# Editing a nanobody against a thioredoxin domain

The surface this nanobody covers is a patch of helix, strand and loop, with both oily and charged side chains, on a thioredoxin domain-containing protein from Cytophagales. Every structure and binding effect described here is predicted, and none is measured.

Target sequence: MQNRVLYFTSPGCSVCKVLKPKVKSLVEARYPNLEWREINIAEEREIAAQYSVFTVPVLIIELEGKEYVRLIRAFSLDEVQEKTDRIYSLLFEN

Starting binder: QVQLQESGGGLVQAGESLRLSCAASGGTFRILDMGWFRQAPGKEREFVASIDVDDGRTYAMDFVKGRFTISRDNSKNTLYLQMNSLKPEDTAVYYCAAIARDLNSRYGSGKEYWGQGTQVTVSS

In silico complex, binder last:
């Protein structure tokens, strides 16, 4: 079971391109136990369908194979940090 | 709460056209995306097409390109799917979906909303 941040994107998503480096840097610096995975919904249609993702950007956080956070379209770094801190501390910081 | 109401489904012959509508209403919300999905008997729901409300950018699956056109009337919060050259394989329940942000929330993230579906049946 994996602990992951899934970032859903597509080639035509300008917001995704601007947001990706910021969110990835935040995740790598603050949440080292979470694996970053980028999913291009135009190429990985089965995975997008599995997660019910039909728009971008979407950020999903899985802990031990279960979804705990889902942020869709117009989310900020503050929202990512606030919601991820809460669930990350429960698993990794006691 | 955002409520979505589909209409325009029905029984048609192969080669004919239908136009589906989806009206969005309710609450204090901002719609970010709207889209169409379909589910044929015994199959999983599949994405058909969507539109970004702010910039008008659309996405559509290859199996409908050239035949189906998604569009939106911004003044009425109404989504359309023009379906031309219909085939028996297009028979399904068609669902409207929206991503909408609650204007009373301090969070920017959207939530998913779904309509009840409208039946499209294409006879050969």
């Amino acid at each position: 079971m994996q602990n992951r941040v899934l970032y859903f994107t597509s080639p035509g998503c300008s917001v995704c391109k601007v947001l990706k480096p910021k969110v990835k840097s935040l995740v790598e610096a603050r949440y080292p136990n979470l694996e970053w995975r980028e999913i291009n919904i135009a190429e990985e249609r089965e995975i997008a369908a599995q997660y019910s993702v039909f728009t971008v950007p979407v950020l999903i956080i899985e802990l031990e194979g279960k979804e705990y956070v889902r942020l869709i379209r117009a989310f900020s770094l503050d929202e990512v940090q606030e919601k991820t801190d809460r669930i990350y501390s429960l698993l990794f910081e006691n | 709460q955002v409520q979505l109401q589909e209409s325009g489904g029905g029984l048609v012959q192969a080669g004919e056209s239908l136009r589906l509508s989806c009206a969005a209403s309710g609450g204090t919300f901002r719609i970010l995306d709207m889209g169409w999905f379909r589910q044929a008997p015994g199959k999983e729901r599949e994405f058909v097409a969507s539109i970004d409300v702010d910039d008008g950018r659309t996405y559509a699956m290859d199996f409908v390109k050239g035949r189906f056109t998604i569009s939106r009337d911004n003044s009425k919060n109404t989504l359309y799917l023009q379906m031309n050259s219909l085939k028996p394989e297009d028979t399904a329940v068609y669902y409207c979906a929206a991503i909408a942000r609650d204007l009373n929330s301090r969070y920017g993230s959207g939530k998913e909303y779904w309509g009840q579906g409208t039946q499209v049946t294409v006879s050969s």

Residues are numbered sequentially along each chain, without an antibody numbering scheme. Each step edits the template, meaning the best binder so far, and is compared with it.

## Step 1: G108D/S109A

In CDR3, the backbones of G108 and S109 hydrogen-bond to target E79. S109 also rests on target L71 and bonds to the I72 backbone. Would G108D/S109A make predicted binding worse or better?

Much worse, and no reliable pose emerges. Aspartate may repel target E79, while alanine lacks serine's hydroxyl, but the two effects cannot be separated.

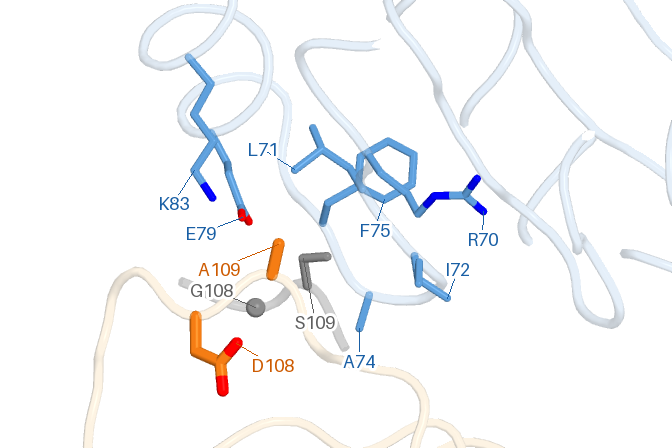
G108D/S109A laid onto the template's pose near target L71, I72 and E79, with old side chains gray, new ones orange and target residues blue. In every panel, a dashed line is a polar contact in that particular model; the text follows the consensus of the predictions, so the two can differ.

## Step 2: G108I/S109K

The same two small residues, lying against target L71, I72 and E79, give way to larger ones. How would you characterise the predicted outcome of G108I/S109K?

Binding is severely impaired, and the model cannot place the binder with confidence. A branched side chain and a long, charged one may crowd this close backbone approach.

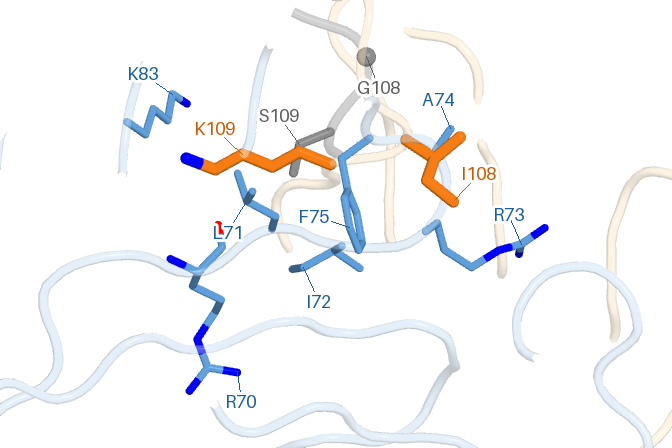
G108I/S109K laid onto the template's pose near target L71, I72 and A74.

## Step 3: Y59T

Y59, in CDR2, only grazes target S10. Does Y59T weaken or strengthen the modelled grip?

It strengthens it, and Y59T joins the template. T59 makes no lasting contact with the target, so contacts do not explain the gain. Threonine's preference for β-strands may help the binder's own structure.

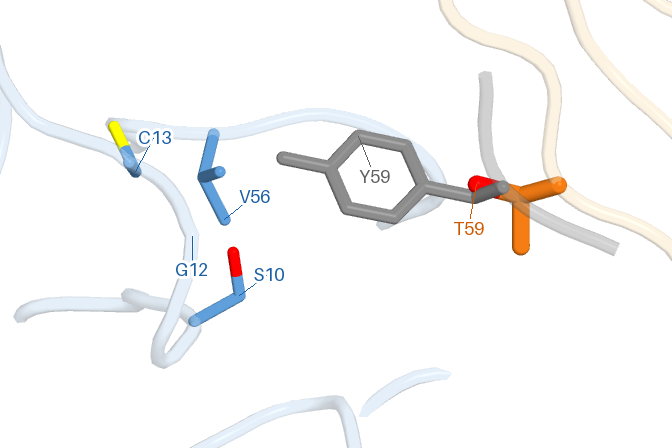
Y59T with target S10, G12, C13 and V56.

## Step 4: S109G

This edit removes the CDR3 serine side chain beside target L71 and I72. Would S109G make the binder worse or better in the prediction?

Far worse. G109 forms a backbone hydrogen bond with target A74, but the serine's contacts disappear, as does the bond from binder G108 to target E79. Serine probably anchors the loop, being small enough to fit yet able to hydrogen-bond.

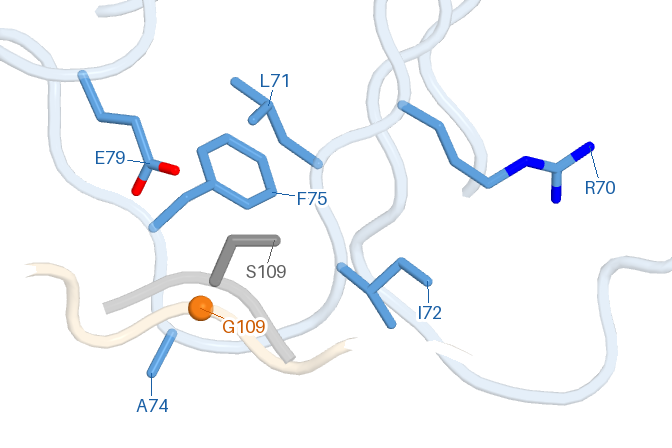
S109G with target L71, I72, A74 and E79.

## Step 5: R106K

R106, in CDR3, forms a salt bridge with target E82. What is the computed binding outcome of R106K?

It is essentially unchanged, and the template keeps arginine. K106 retains the positive charge but hardly reaches target E82, suggesting that this salt bridge contributes little.

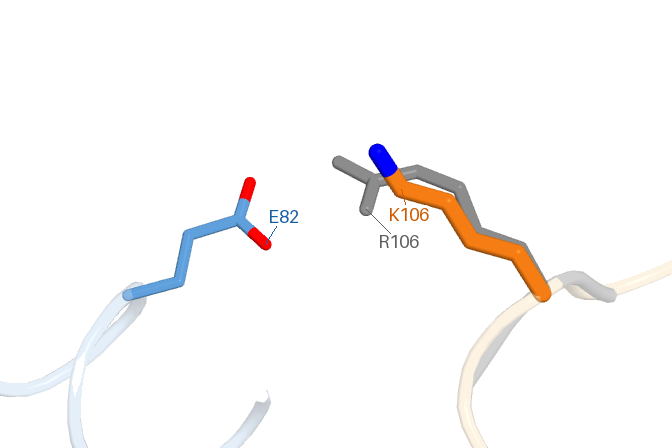
R106K with target E82.

## Step 6: L32N

In CDR1, L32 lies against target R73 and hydrogen-bonds to it through the backbone. Is L32N expected to loosen or tighten the grip?

It loosens it. N32 only brushes target R73. Leucine likely offers a nonpolar surface for the arginine's long side chain, which polar asparagine cannot match.

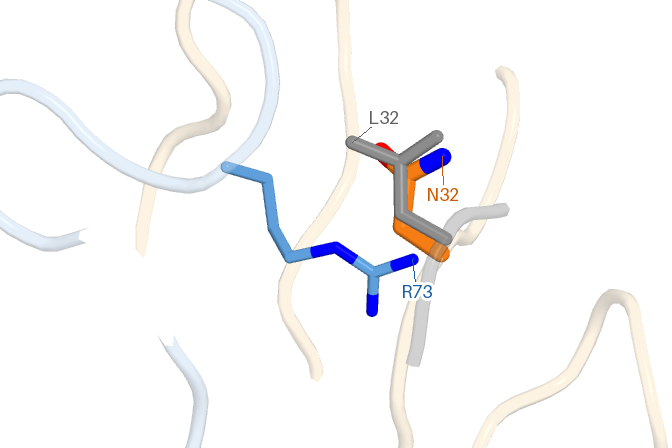
L32N with target R73.

## Step 7: Y107S

Y107, in CDR3, rests on target E79, E82 and K83 and hydrogen-bonds to E82. Would Y107S leave predicted binding worse or better?

Better, and Y107S is carried forward. S107 hydrogen-bonds to target E79, while binder R106 loses its salt bridge and G108 and S109 lose their bonds to E79. Elsewhere, binder F37 gains packing on target A49, binder I99 on target T55, and binder E44 bonds to target Q50. Removing the bulky ring may let the binder settle more closely across the site.

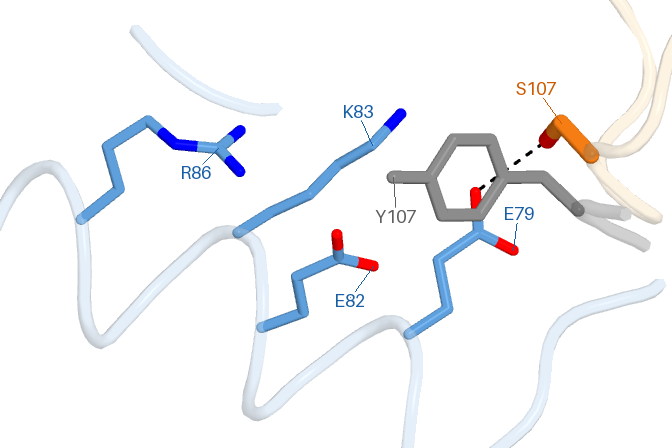
Y107S with target E79, E82, K83 and R86.

## Step 8: G108P

In the new template, G108 lightly touches target A74 and E79. How would you describe the modelled outcome of G108P?

Binding is badly impaired. P108 packs against target A74, but three contacts vanish: binder F37 with target A49, binder E44 with target Q50, and binder E112 with target S52. In this template, proline's rigid backbone may shift how the binder sits.

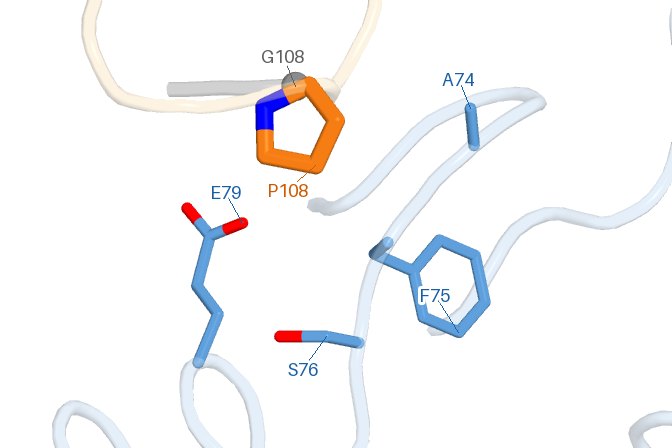
G108P with target A74, F75, S76 and E79.

## Step 9: E112K

E112, in CDR3, rests on target S52 and forms a salt bridge with R70. Does E112K weaken or strengthen the predicted hold?

It weakens it greatly, and the binder adopts a different pose. K112 now lies on target L90 and bonds to the backbones of S89, L90 and E93. Repulsion between lysine and target R70 plausibly disfavors the original arrangement.

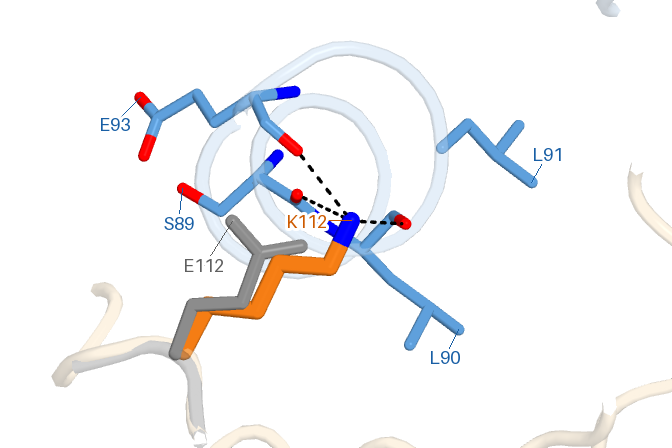
E112K with target S89, L90 and E93, the old binder laid onto the new pose.

## Step 10: S50N/A98Q

S50, in CDR2, packs against target F54, which A98 in CDR3 just touches. Would S50N/A98Q make computed binding worse or better?

Much worse, with no dependable pose. Both replacements are larger and carry polar amides, so either could disturb the space around the target's aromatic ring.

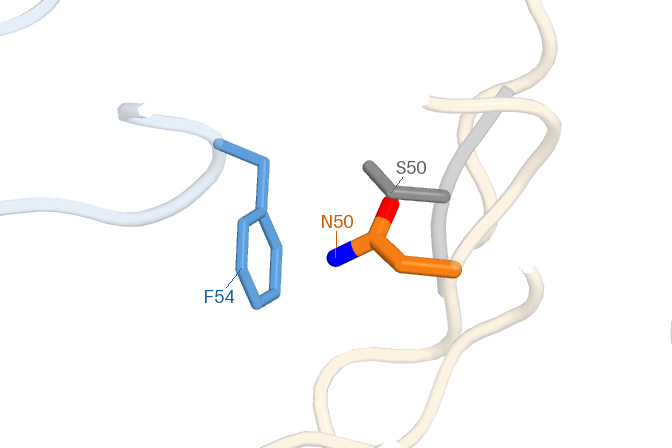
S50N with target F54.

## Step 11: M34W

M34, in CDR1, makes only glancing contact with target F54. What binding outcome is predicted for M34W?

Binding is impaired. W34 gets no better hold on target F54. Binder D33 gains packing on target R73 and binder G108 regains its bond to target E79, but the contacts with target A49, Q50 and T55 gained in step 7 are lost. This position usually faces into a nanobody's core, where tryptophan may distort the binding face.

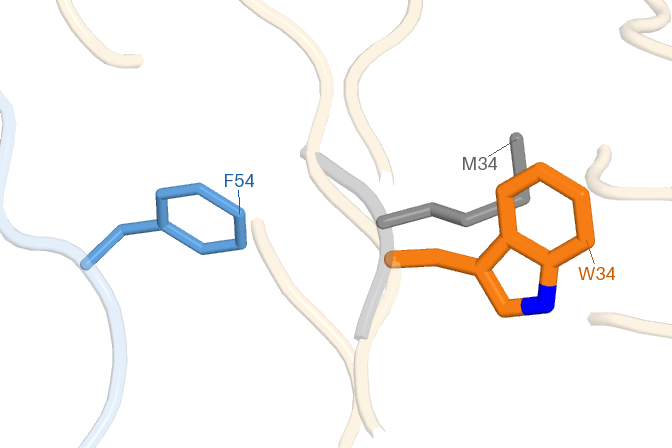
M34W with target F54.

## Step 12: G108W

Here the CDR3 glycine that skims target A74 and E79 becomes the largest amino acid. Does G108W weaken or strengthen the modelled grip?

It weakens it sharply. W108 packs on target A74 and makes a backbone bond to E79, yet the same three contacts are lost as in step 8. The local gain seems to cost the binder its fit elsewhere.

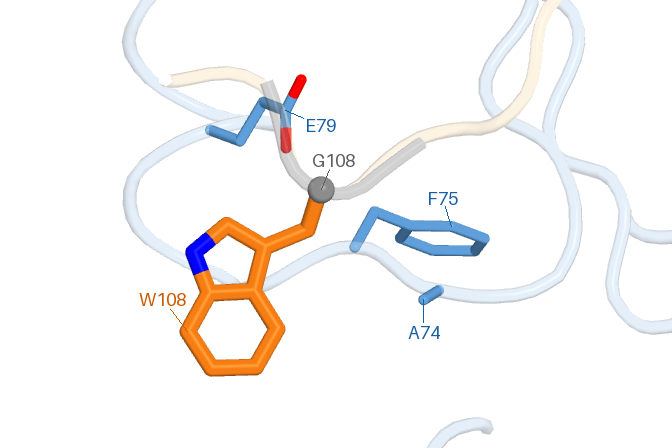
G108W with target A74, F75 and E79.

## Step 13: D52A/A98V

Binder D52, in CDR2, forms a salt bridge with target R73, and A98 sits at the edge of target F54. Would D52A/A98V make predicted binding worse or better?

Worse. A52 scarcely meets target R73, and V98 has no persistent target contact. Binder L32 and D33 gain contacts with R73, but those from step 7 with target A49, Q50 and T55 disappear. The missing salt bridge is a likely cause, though valine may share the blame.

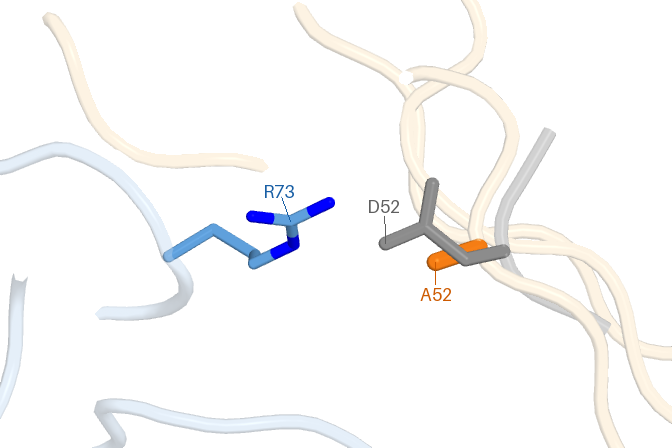
D52A with target R73.

## Step 14: I99L/S109I

In CDR3, I99 packs against target F54, T55 and I72. S109 rests on target L71 and bonds to the backbones of I72 and A74. How would you characterise the computed outcome of I99L/S109I?

Binding is severely impaired, and no trustworthy pose is found. Losing the serine hydroxyl fits the earlier results at 109, but leucine's different branching may also matter.

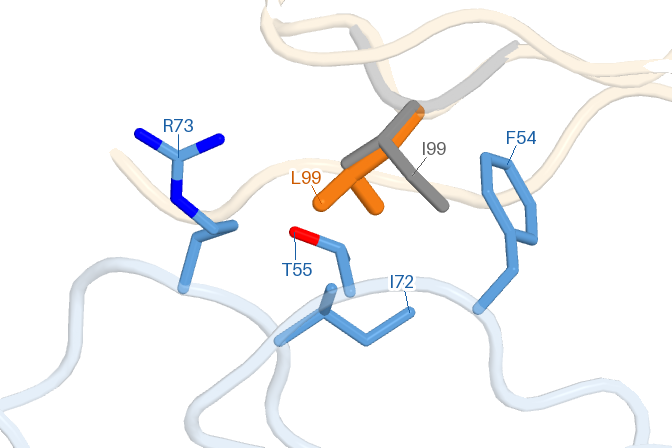
I99L laid onto the template's pose near target F54, T55 and I72.

## Step 15: G110D

G110, in CDR3, pairs backbone to backbone with target I72. Is G110D predicted to weaken or strengthen the grip?

It weakens it. D110 keeps the pairing and adds a bond to the target A74 backbone, while binder F37 and S109 gain contacts with target S52 and E79, respectively. However, binder E44, S107 and E112 lose theirs with target Q50, E79 and S52. Making room for aspartate probably shifts the loop.

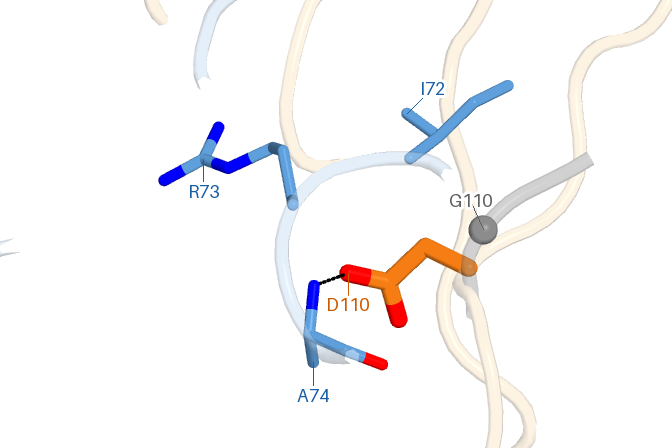
G110D with target I72, R73 and A74.

## Step 16: D52N/S109G

Binder D52 pairs with the charge of target R73, and S109 lies along target L71, I72 and A74. Would D52N/S109G make modelled binding worse or better?

Far worse. Neutral N52 hardly touches target R73, and G109 keeps only the backbone bond to target A74. Binder E112 gains packing on target R70, but the step 7 contacts with target A49, Q50 and T55 go. S109G alone was very costly in step 4, so asparagine's share is unclear.

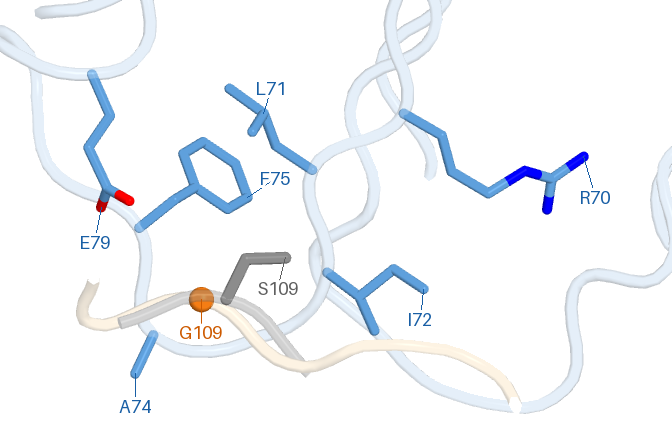
S109G with target L71, I72 and A74.

## Step 17: G108P/E112L

G108 brushes target A74 and E79, while E112 rests on target S52 and forms a salt bridge with R70. What is the predicted binding outcome of G108P/E112L?

Binding improves, and both edits enter the template. P108 packs on target A74, L112 lightly touches target S52, F54, R70 and I72, and binder I99 loses contact with target T55.

G108P alone did badly on this same template, so leucine makes the difference when proline is present. Giving up the salt bridge may free the stiffened loop to settle beside the target's nonpolar residues. E112L alone is untested.

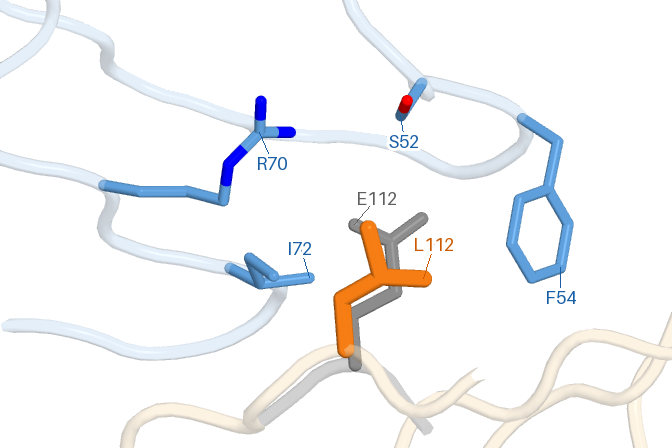
E112L with target S52, F54, R70 and I72.

## Step 18: G35D/S50L

G35, in CDR1, just reaches target F54, and S50 in CDR2 packs against it. Does G35D/S50L weaken or strengthen the computed grip?

It weakens it drastically, leaving no convincing pose. Aspartate could bury a charge beside the ring, and leucine could take up space the ring needs. Either might be responsible.

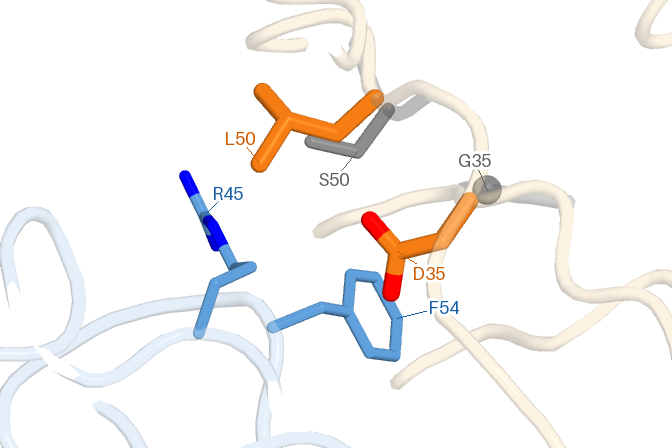
G35D/S50L laid onto the template's pose near target R45 and F54.

## Step 19: A98P

A98, at the base of CDR3, is in faint contact with target F54. Would A98P make predicted binding worse or better?

Much worse, and the binder's position becomes uncertain. Proline lacks a backbone NH and may disrupt the strand that launches CDR3, which would explain a large effect from so slight a contact.

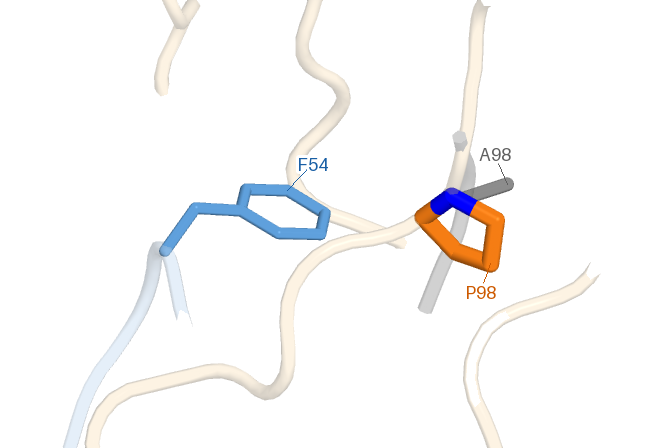
A98P laid onto the template's pose near target F54.

## The best design

The best binder carries Y59T/Y107S/G108P/E112L. It is predicted to bind far better than the starting design, with a confidently modelled interface.

Its sequence: QVQLQESGGGLVQAGESLRLSCAASGGTFRILDMGWFRQAPGKEREFVASIDVDDGRTTAMDFVKGRFTISRDNSKNTLYLQMNSLKPEDTAVYYCAAIARDLNSRSPSGKLYWGQGTQVTVSS

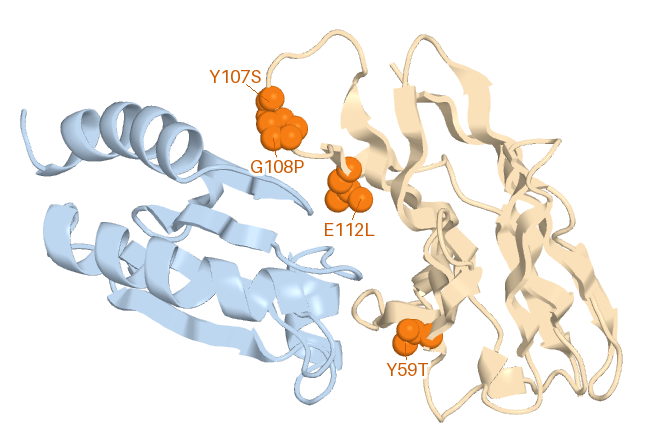
The whole final complex, with the target pale blue, the binder pale orange and side chains that differ from the start as orange spheres.

## What this target wants from a binder

The predictions favor a pocket for target F54, lined by binder D33, F37, F47, S50, A97 and I99. Aromatic and branched nonpolar residues supply much of its wall, and the neighboring positions 35, 50 and 98 appear best kept small.

At target R73, they favor the acidic binder residues D33 and D52, with nonpolar L32 alongside. Along target L71, I72 and A74, they favor a close CDR3 backbone, with serine at 109 and glycine at 110. Serine at 107 supplies a hydrogen bond to target E79 and does better than tyrosine. Threonine is likewise preferred at 59, without a steady contact.

Proline at 108 is favored only together with leucine at 112. The salt bridges to target R70 and E82 appear dispensable, but a positive charge at 112 is best avoided. The predictions also argue against tryptophan at 34 or 108, proline at 98 and replacing S109, since a new local contact can cost the fit across the rest of the site.